Q: The target is 5-hydroxyisourate hydrolase from Mucoromycota.

Target sequence: MSSIHKSPITCHVLIASLGIPGKEIDVKIEKLDENQFSVLSTSQTNNDGRCPNLLPQDYKVEKGIYRVTFETKEYFEKLGQACFYPYVQIVFEITQPEQHYHIPLLISPYSYTTYRGS

Starting minibinder: HYELENRTPEELIEILRRLGEENEGMEVFVERVGNRVRVVVYFRGELVFDGTNEGNDRIIRGFLKYFAEEVEDFLRNQ

Structure prediction before any mutation:
């Protein structure tokens, strides 16, 4: 997470209802090409709720529309809890591909928040 | 960088406030009333973070730690 970059696009999950990082959540990132999202990579959050290697360090980011999917239902099911969201998708546009992009998710069984990162 | 593990909610609130004080153009507001907490961060006059949570001390601590990490990440990327 330092200036020695790992992935040009990162994420960070808090289970807000429990006050803990969302660890071992499957995450997928996709890019829109000609009206169809194609998978760029899949990863899983670590013990800190982060995916530091979501994309390869040398991945050449292009301008475009991206989508990150968090498999949140599976997470809450392991805890024996209901979750209103079978998954959460956050769609965003990259216009300056040289910059770093960060996609946070604060989630409870019946609400979630994301916000403008970096 | 602040060490964030094993901090109390009160220590994390102080760390968040110091991050605002130590970084030009950043303003950090943290308010806790009972079991509710809010963190609001402005950078160069723009709202960057505005988050709330509710719970016992453990839940509030996790929320505050998360936002301290997010603020430090934000500052590293400036």
């Amino acid at each position: 997470m330092s200036s020695i970059h790992k992935s040009p696009i990162t994420c960070h999950v808090l289970i807000a209802s429990l006050g803990i990082p969302g660890k071992e959540i499957d995450v997928k990132i996709e890019k829109l090409d000609e009206n169809q999202f194609s998978v760029l990579s899949t990863s899983q959050t670590n013990n800190d709720g982060r995916c530091p290697n979501l994309l390869p360090q040398d991945y050449k980011v292009e301008k475009g529309i991206y989508r990150v999917t968090f498999e949140t239902k599976e997470y809450f099911e392991k805890l024996g809890q209901a979750c209103f969201y079978p998954y959460v998708q956050i769609v965003f546009e990259i216009t300056q591909p040289e910059q770093h992009y960060h996609i946070p998710l604060l989630i409870s069984p019946y609400s979630y928040t994301t916000y403008r990162g970096s | 960088h602040y060490e964030l593990e094993n901090r109390t909610p009160e220590e994390l609130i102080e760390i968040l406030r110091r991050l605002g004080e130590e970084n030009e153009g950043m303003e950090v507001f943290v308010e806790r009333v009972g079991n509710r907490v809010r963190v609001v961060v402005y950078f160069r006059g723009e709202l960057v973070f505005d988050g709330t949570n509710e719970g016992n001390d453990r839940i509030i601590r996790g929320f505050l730690k998360y936002f301290a990490e997010e603020v430090e990440d934000f500052l590293r990327n400036q």

A: All structures and changes in binding discussed here are predictions, not measurements.

Q: What happens to the binder with tyrosine in place of Asn53, threonine in place of Glu70 and glutamate in place of Asp73?

A: Asn53 hydrogen-bonds to the target's Ala16 backbone and Glu70 to its His12, His102 and Tyr115, while Asp73 forms a salt bridge with its Arg50. Computed binding drops sharply. No reliable pose emerges; threonine may be too short for Glu70's bonds, but the three mutations cannot be separated.

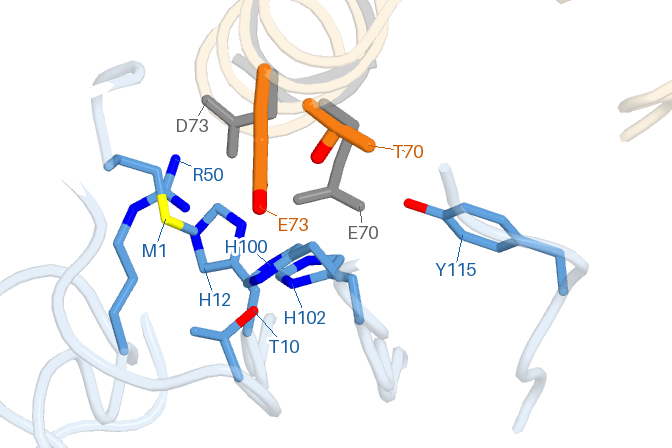
Threonine in place of Glu70 and glutamate in place of Asp73, overlaid on the parent's pose, with old side chains gray, new ones orange and target residues, including His12 and Arg50, blue. The close-ups each come from a single predicted structure, whose polar contacts are dashed; the text follows the consensus of the predictions, so the two can differ.

Q: And phenylalanine in place of Tyr66?

A: Tyr66, on the binder's second helix, lies against target His12, Val13, Leu14 and Leu106 and hydrogen-bonds to the His12 backbone. The modelled interaction gets stronger, and this mutant becomes the parent sequence for further mutations. The ring still meets His12, Leu14 and Leu106, and binder Asn77 gains contact with target His100. This largely nonpolar patch probably suits a ring without a hydroxyl.

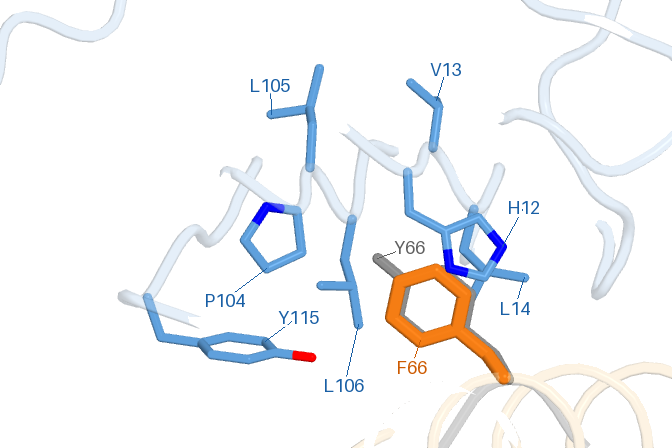
Phenylalanine in place of Tyr66, with target His12, Val13, Leu14 and Leu106.

Q: What about valine in place of Gly51?

A: Gly51, on the third strand, has no steady contact with the target. The predicted effect is positive, so valine joins the parent sequence. It grazes target Leu106 and Thr113, perhaps filling empty space while also suiting a strand better than glycine. Binder Gln78 gains a hydrogen bond to target Ser118.

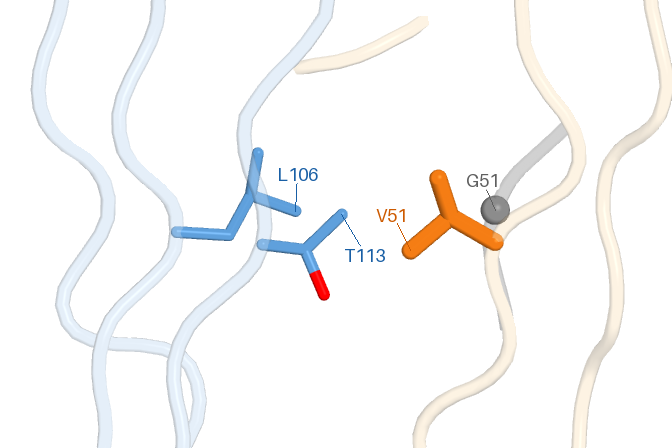
Valine in place of Gly51, with target Leu106 and Thr113.

Q: How does aspartate in place of Phe66 fare?

A: Phe66 rests on target His12, Leu14 and Leu106. Replacing it is predicted to be severely damaging, and the binder cannot be placed with confidence. The likely cost is losing the ring and pushing a charge against leucines.

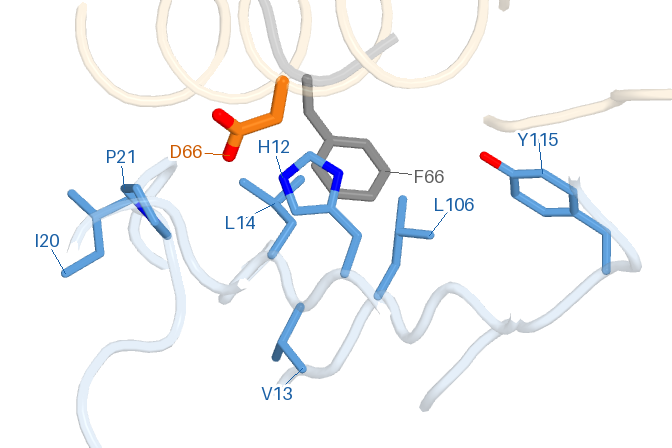
Aspartate in place of Phe66, overlaid on the parent's pose, with target His12, Leu14 and Leu106.

Q: Suppose a mutant has isoleucine in place of Phe49, isoleucine in place of Phe67 and aspartate in place of Arg76?

A: Both rings touch target Tyr115, and Phe67 also meets its Leu106; Arg76 has no steady partner. Computed binding goes up, and all three mutations enter the parent sequence. Ile49 stays against Tyr115, Ile67 only brushes Leu106 and Tyr115, and Asp76 just reaches target Ser2. Binder Val51 now settles against Leu106 and Tyr115, and Phe66 against target Val13, although binder Asn77 and Gln78 let go of target Ser118. Smaller side chains may let their neighbours seat better, but no single mutation can take the credit.

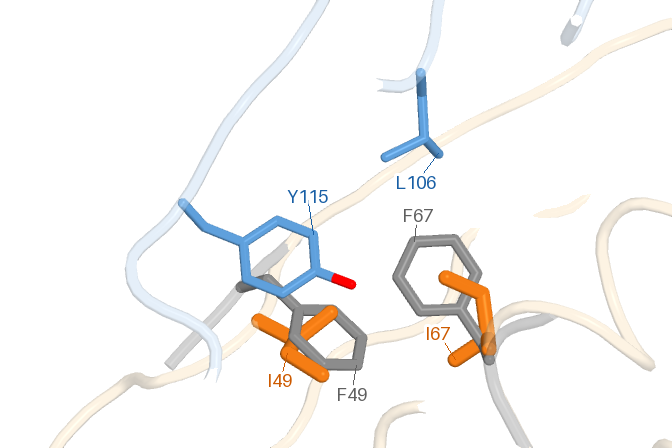
Isoleucine in place of both Phe49 and Phe67, with target Leu106 and Tyr115.

Q: What comes of valine in place of Ile49, aspartate in place of Glu70 and lysine in place of Asp73?

A: Ile49 touches the target's Tyr115, Glu70 bonds to its His12, His102 and Tyr115, and Asp73 pairs with its Arg50. The modelled interaction gets much weaker. Val49 keeps its contact, but Asp70 loses His12. Lys73 bonds to target His5 yet brings a positive charge near Arg50, which now pairs with binder Glu69. Shorter reach and repulsion could both contribute.

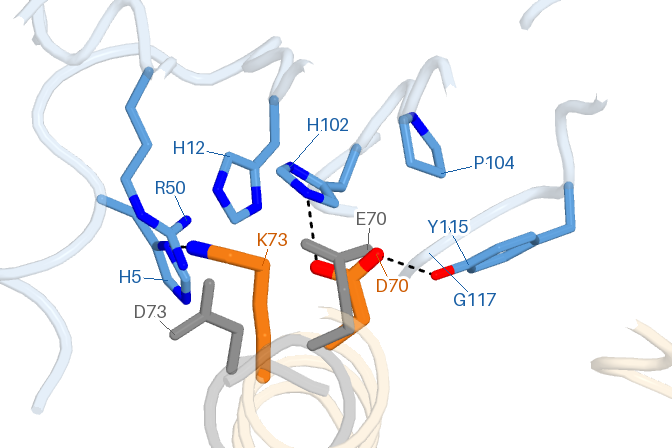
Aspartate in place of Glu70 and lysine in place of Asp73, with target His5, His12, Arg50 and His102.

Q: Does glutamine in place of Arg58 change anything?

A: Arg58 only skims target Gly19. Computed binding stays about level, and the parent sequence keeps arginine. Glutamine makes the same faint contact, suggesting that the positive charge adds little.

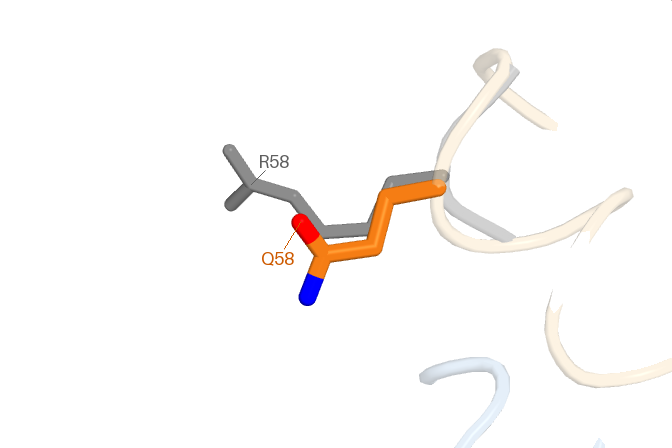
Glutamine in place of Arg58, with no target residue near enough to draw.

Q: What about tyrosine in place of Ile59, tyrosine in place of Phe63 and serine in place of Glu70?

A: Ile59 sits against the target's Ser17 and Leu18, Phe63 covers its Leu14 and Leu106, and Glu70 bonds to its His12, His102 and Tyr115. The predicted effect is strongly negative, with no dependable pose to inspect. Serine probably cannot span Glu70's partners, though the tyrosines may share the blame.

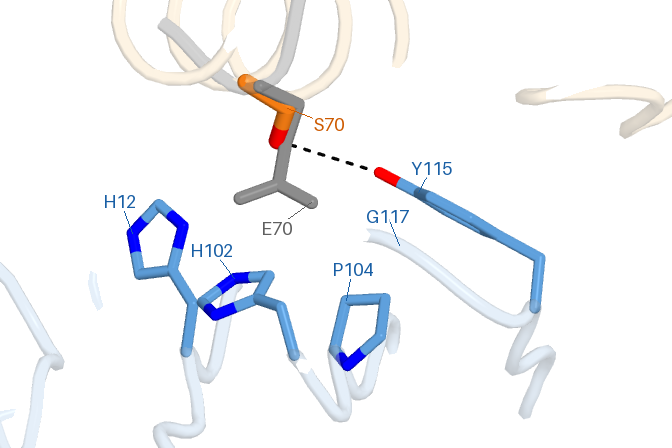
Serine in place of Glu70, with target His12, His102 and Tyr115.

Q: And glutamate in place of Arg58?

A: The arginine has just its glancing contact with target Gly19. Reversing the charge is predicted to be tolerated, without a gain, so the parent sequence stands. Glutamate also skims Gly19, as fits a position at the interface's edge.

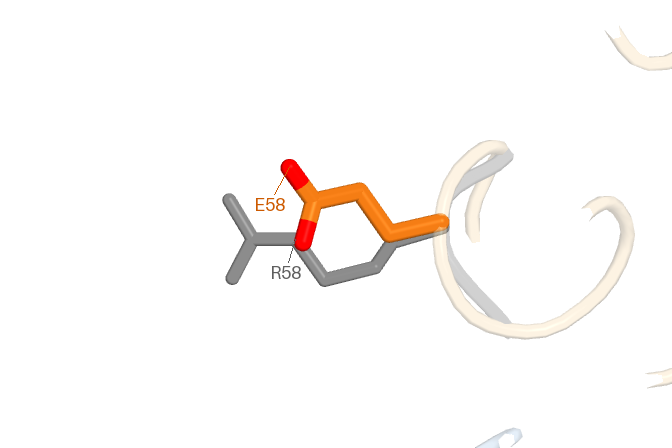
Glutamate in place of Arg58, with no target residue close enough to show.

Q: How does methionine in place of Ile59 do?

A: Ile59 leans on target Ser17 and Leu18. Computed binding goes down. Methionine keeps only Ser17, while binder Asn53 loses target Ala16 and binder Val51 loses target Leu106. A long, flexible chain seems to fit this loop less well than a branched one.

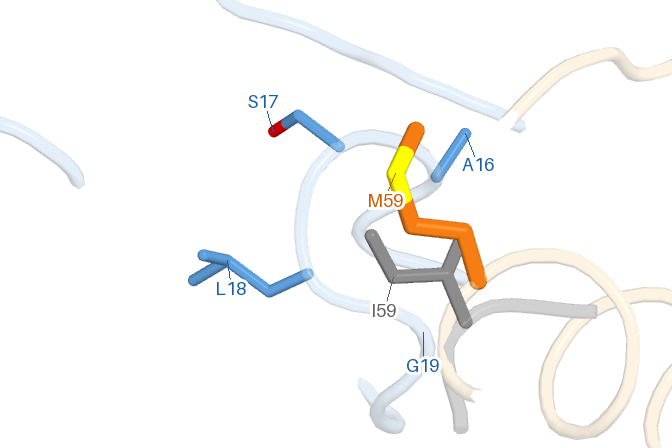
Methionine in place of Ile59, with target Ala16, Ser17 and Leu18.

Q: What does leucine in place of Gly62 do?

A: Gly62 lightly touches target Leu14 and Gly19. The modelled interaction becomes far weaker. Leucine presses on Gly19, which alone does not explain the drop; its bulk may keep the helix from lying close to the target.

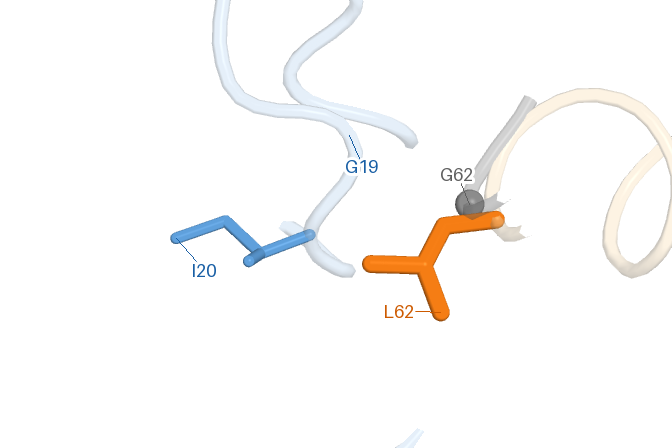
Leucine in place of Gly62, with target Gly19 and Ile20.

Q: What about tryptophan in place of Phe66, aspartate in place of Glu70 and serine in place of Phe74?

A: Phe66 contacts the target's His12, Val13, Leu14 and Leu106, Glu70 bonds to its His12, His102 and Tyr115, and Phe74 rests on its Ser118. Computed binding falls steeply. Yet tryptophan adds contacts, including hydrogen bonds to His12 and the Val13 backbone, Asp70 keeps the same bonding partners, and Ser74 bonds to Ser118. The contacts do not readily explain this, though Asp70 no longer lies against His12 and Tyr115, and binder Glu69 leaves His12.

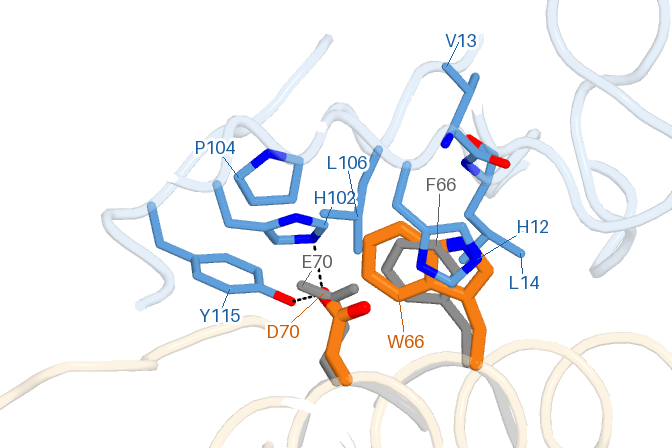
Tryptophan in place of Phe66 and aspartate in place of Glu70, with target His12, Val13, His102 and Tyr115.

Q: And tyrosine in place of Phe63, by itself?

A: Phe63 lies across target Leu14 and Leu106. The predicted effect is about neutral, leaving the parent sequence unchanged. Tyrosine covers both leucines, so there appears to be room for its hydroxyl. That points to positions 59 and 70 in the earlier triple mutant containing Tyr63.

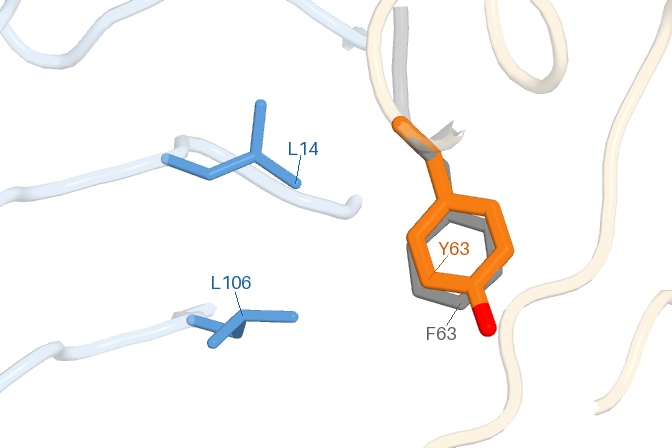
Tyrosine in place of Phe63, with target Leu14 and Leu106.

Q: How about isoleucine in place of Phe63?

A: This removes the ring from those same target leucines, and is predicted to be damaging. Isoleucine only grazes target Leu14 and Ala16, and binder Asn53 loses its hold on Ala16. An aromatic ring's reach seems to matter here, beyond being hydrophobic.

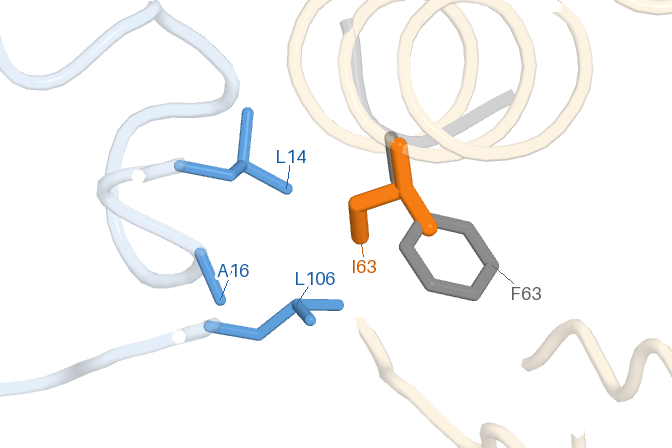
Isoleucine in place of Phe63, with target Leu14, Ala16 and Leu106.

Q: What happens with valine in place of Ile59?

A: Isoleucine's partners are target Ser17 and Leu18. The modelled interaction hardly changes, and Ile59 stays. Valine keeps both contacts, probably because it branches near the backbone as isoleucine does and methionine does not.

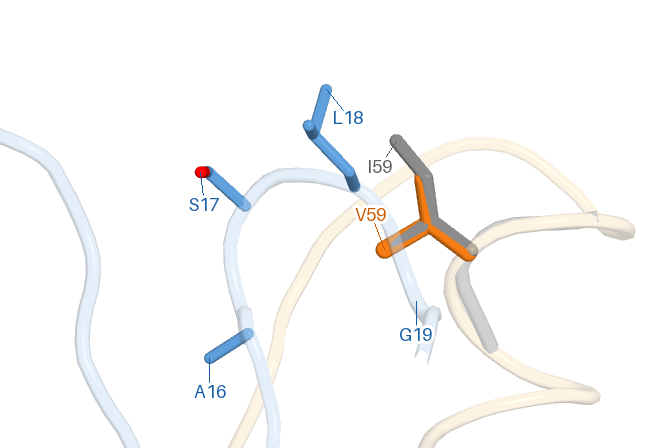
Valine in place of Ile59, with target Ser17 and Leu18.

Q: And glutamate in place of Asp76?

A: Asp76 makes marginal contact with target Ser2. Computed binding is much the same, so aspartate remains. Glutamate brushes target His5 instead, and neither contact appears to count for much.

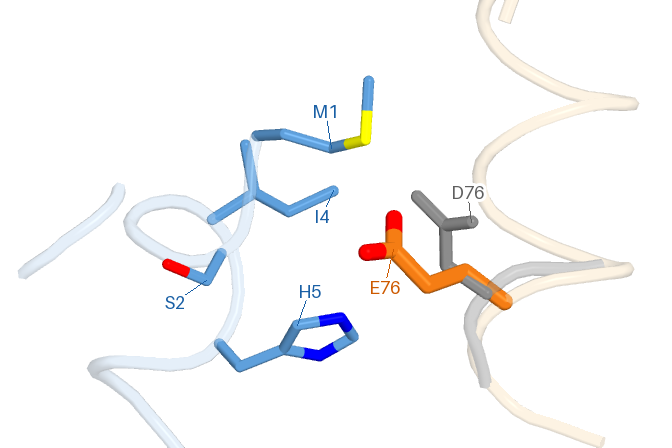
Glutamate in place of Asp76, with target Ser2 and His5.

Q: How does threonine in place of Gly62 fare?

A: The glycine just reaches target Leu14 and Gly19. The predicted effect is negative. Threonine and binder Arg58 both gain hydrogen bonds to the Gly19 backbone, but binder Glu69 loses target His12. As with leucine, crowding may outweigh the added contact.

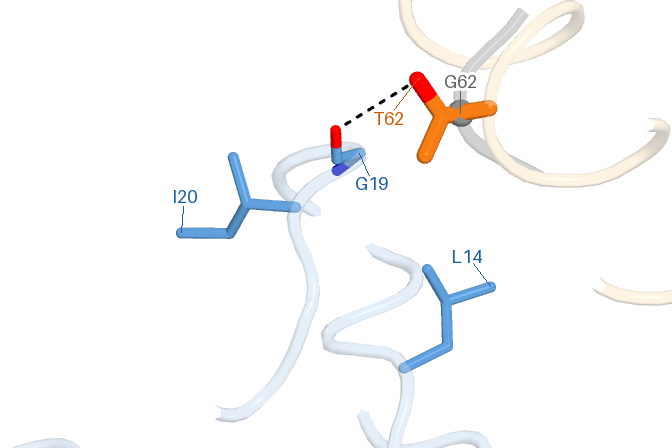
Threonine in place of Gly62, with target Leu14, Gly19 and Ile20.

Q: Which sequence comes out best overall?

A: The one carrying Ile49, Val51, Phe66, Ile67 and Asp76. Its interface is confidently modelled, and its predicted binding is far stronger than the starting binder's.

Final sequence: HYELENRTPEELIEILRRLGEENEGMEVFVERVGNRVRVVVYFRGELVIDVTNEGNDRIIRGFLKFIAEEVEDFLDNQ

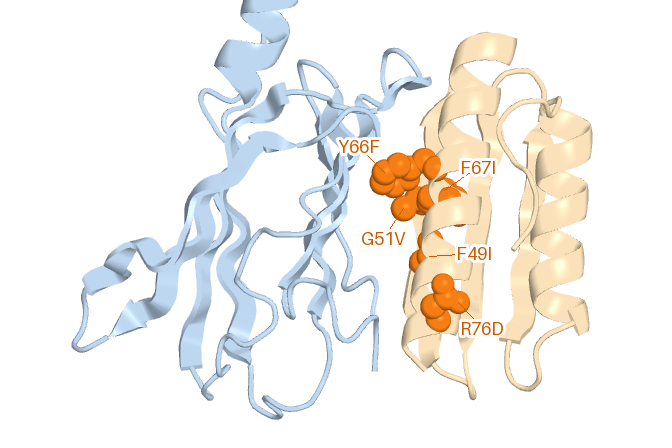
The final complex, with the target pale blue, the binder pale orange and side chains that differ from the start as orange spheres.

Q: What does this target want from a binder?

A: The predictions favor a nonpolar centre over target Leu14 and Leu106, with phenylalanine at binder position 66 and phenylalanine or tyrosine at 63. Beside it, they favor valine at 51 and isoleucine or valine at 59. Isoleucines at 49 and 67 are supported only as a set with Asp76.

Among polar contacts, the best model keeps binder Glu70 bonded to target His12, His102 and Tyr115, binder Asp73 paired with target Arg50, and binder Asn53 on the target's Ala16 backbone. Every mutant lacking Glu70 fares far worse, although each carries other mutations too. Binder positions 58 and 76 tolerate the alternatives tried.

The predictions argue against aspartate at 66, isoleucine at 63, methionine at 59 and added bulk at Gly62, even when it brings a new hydrogen bond.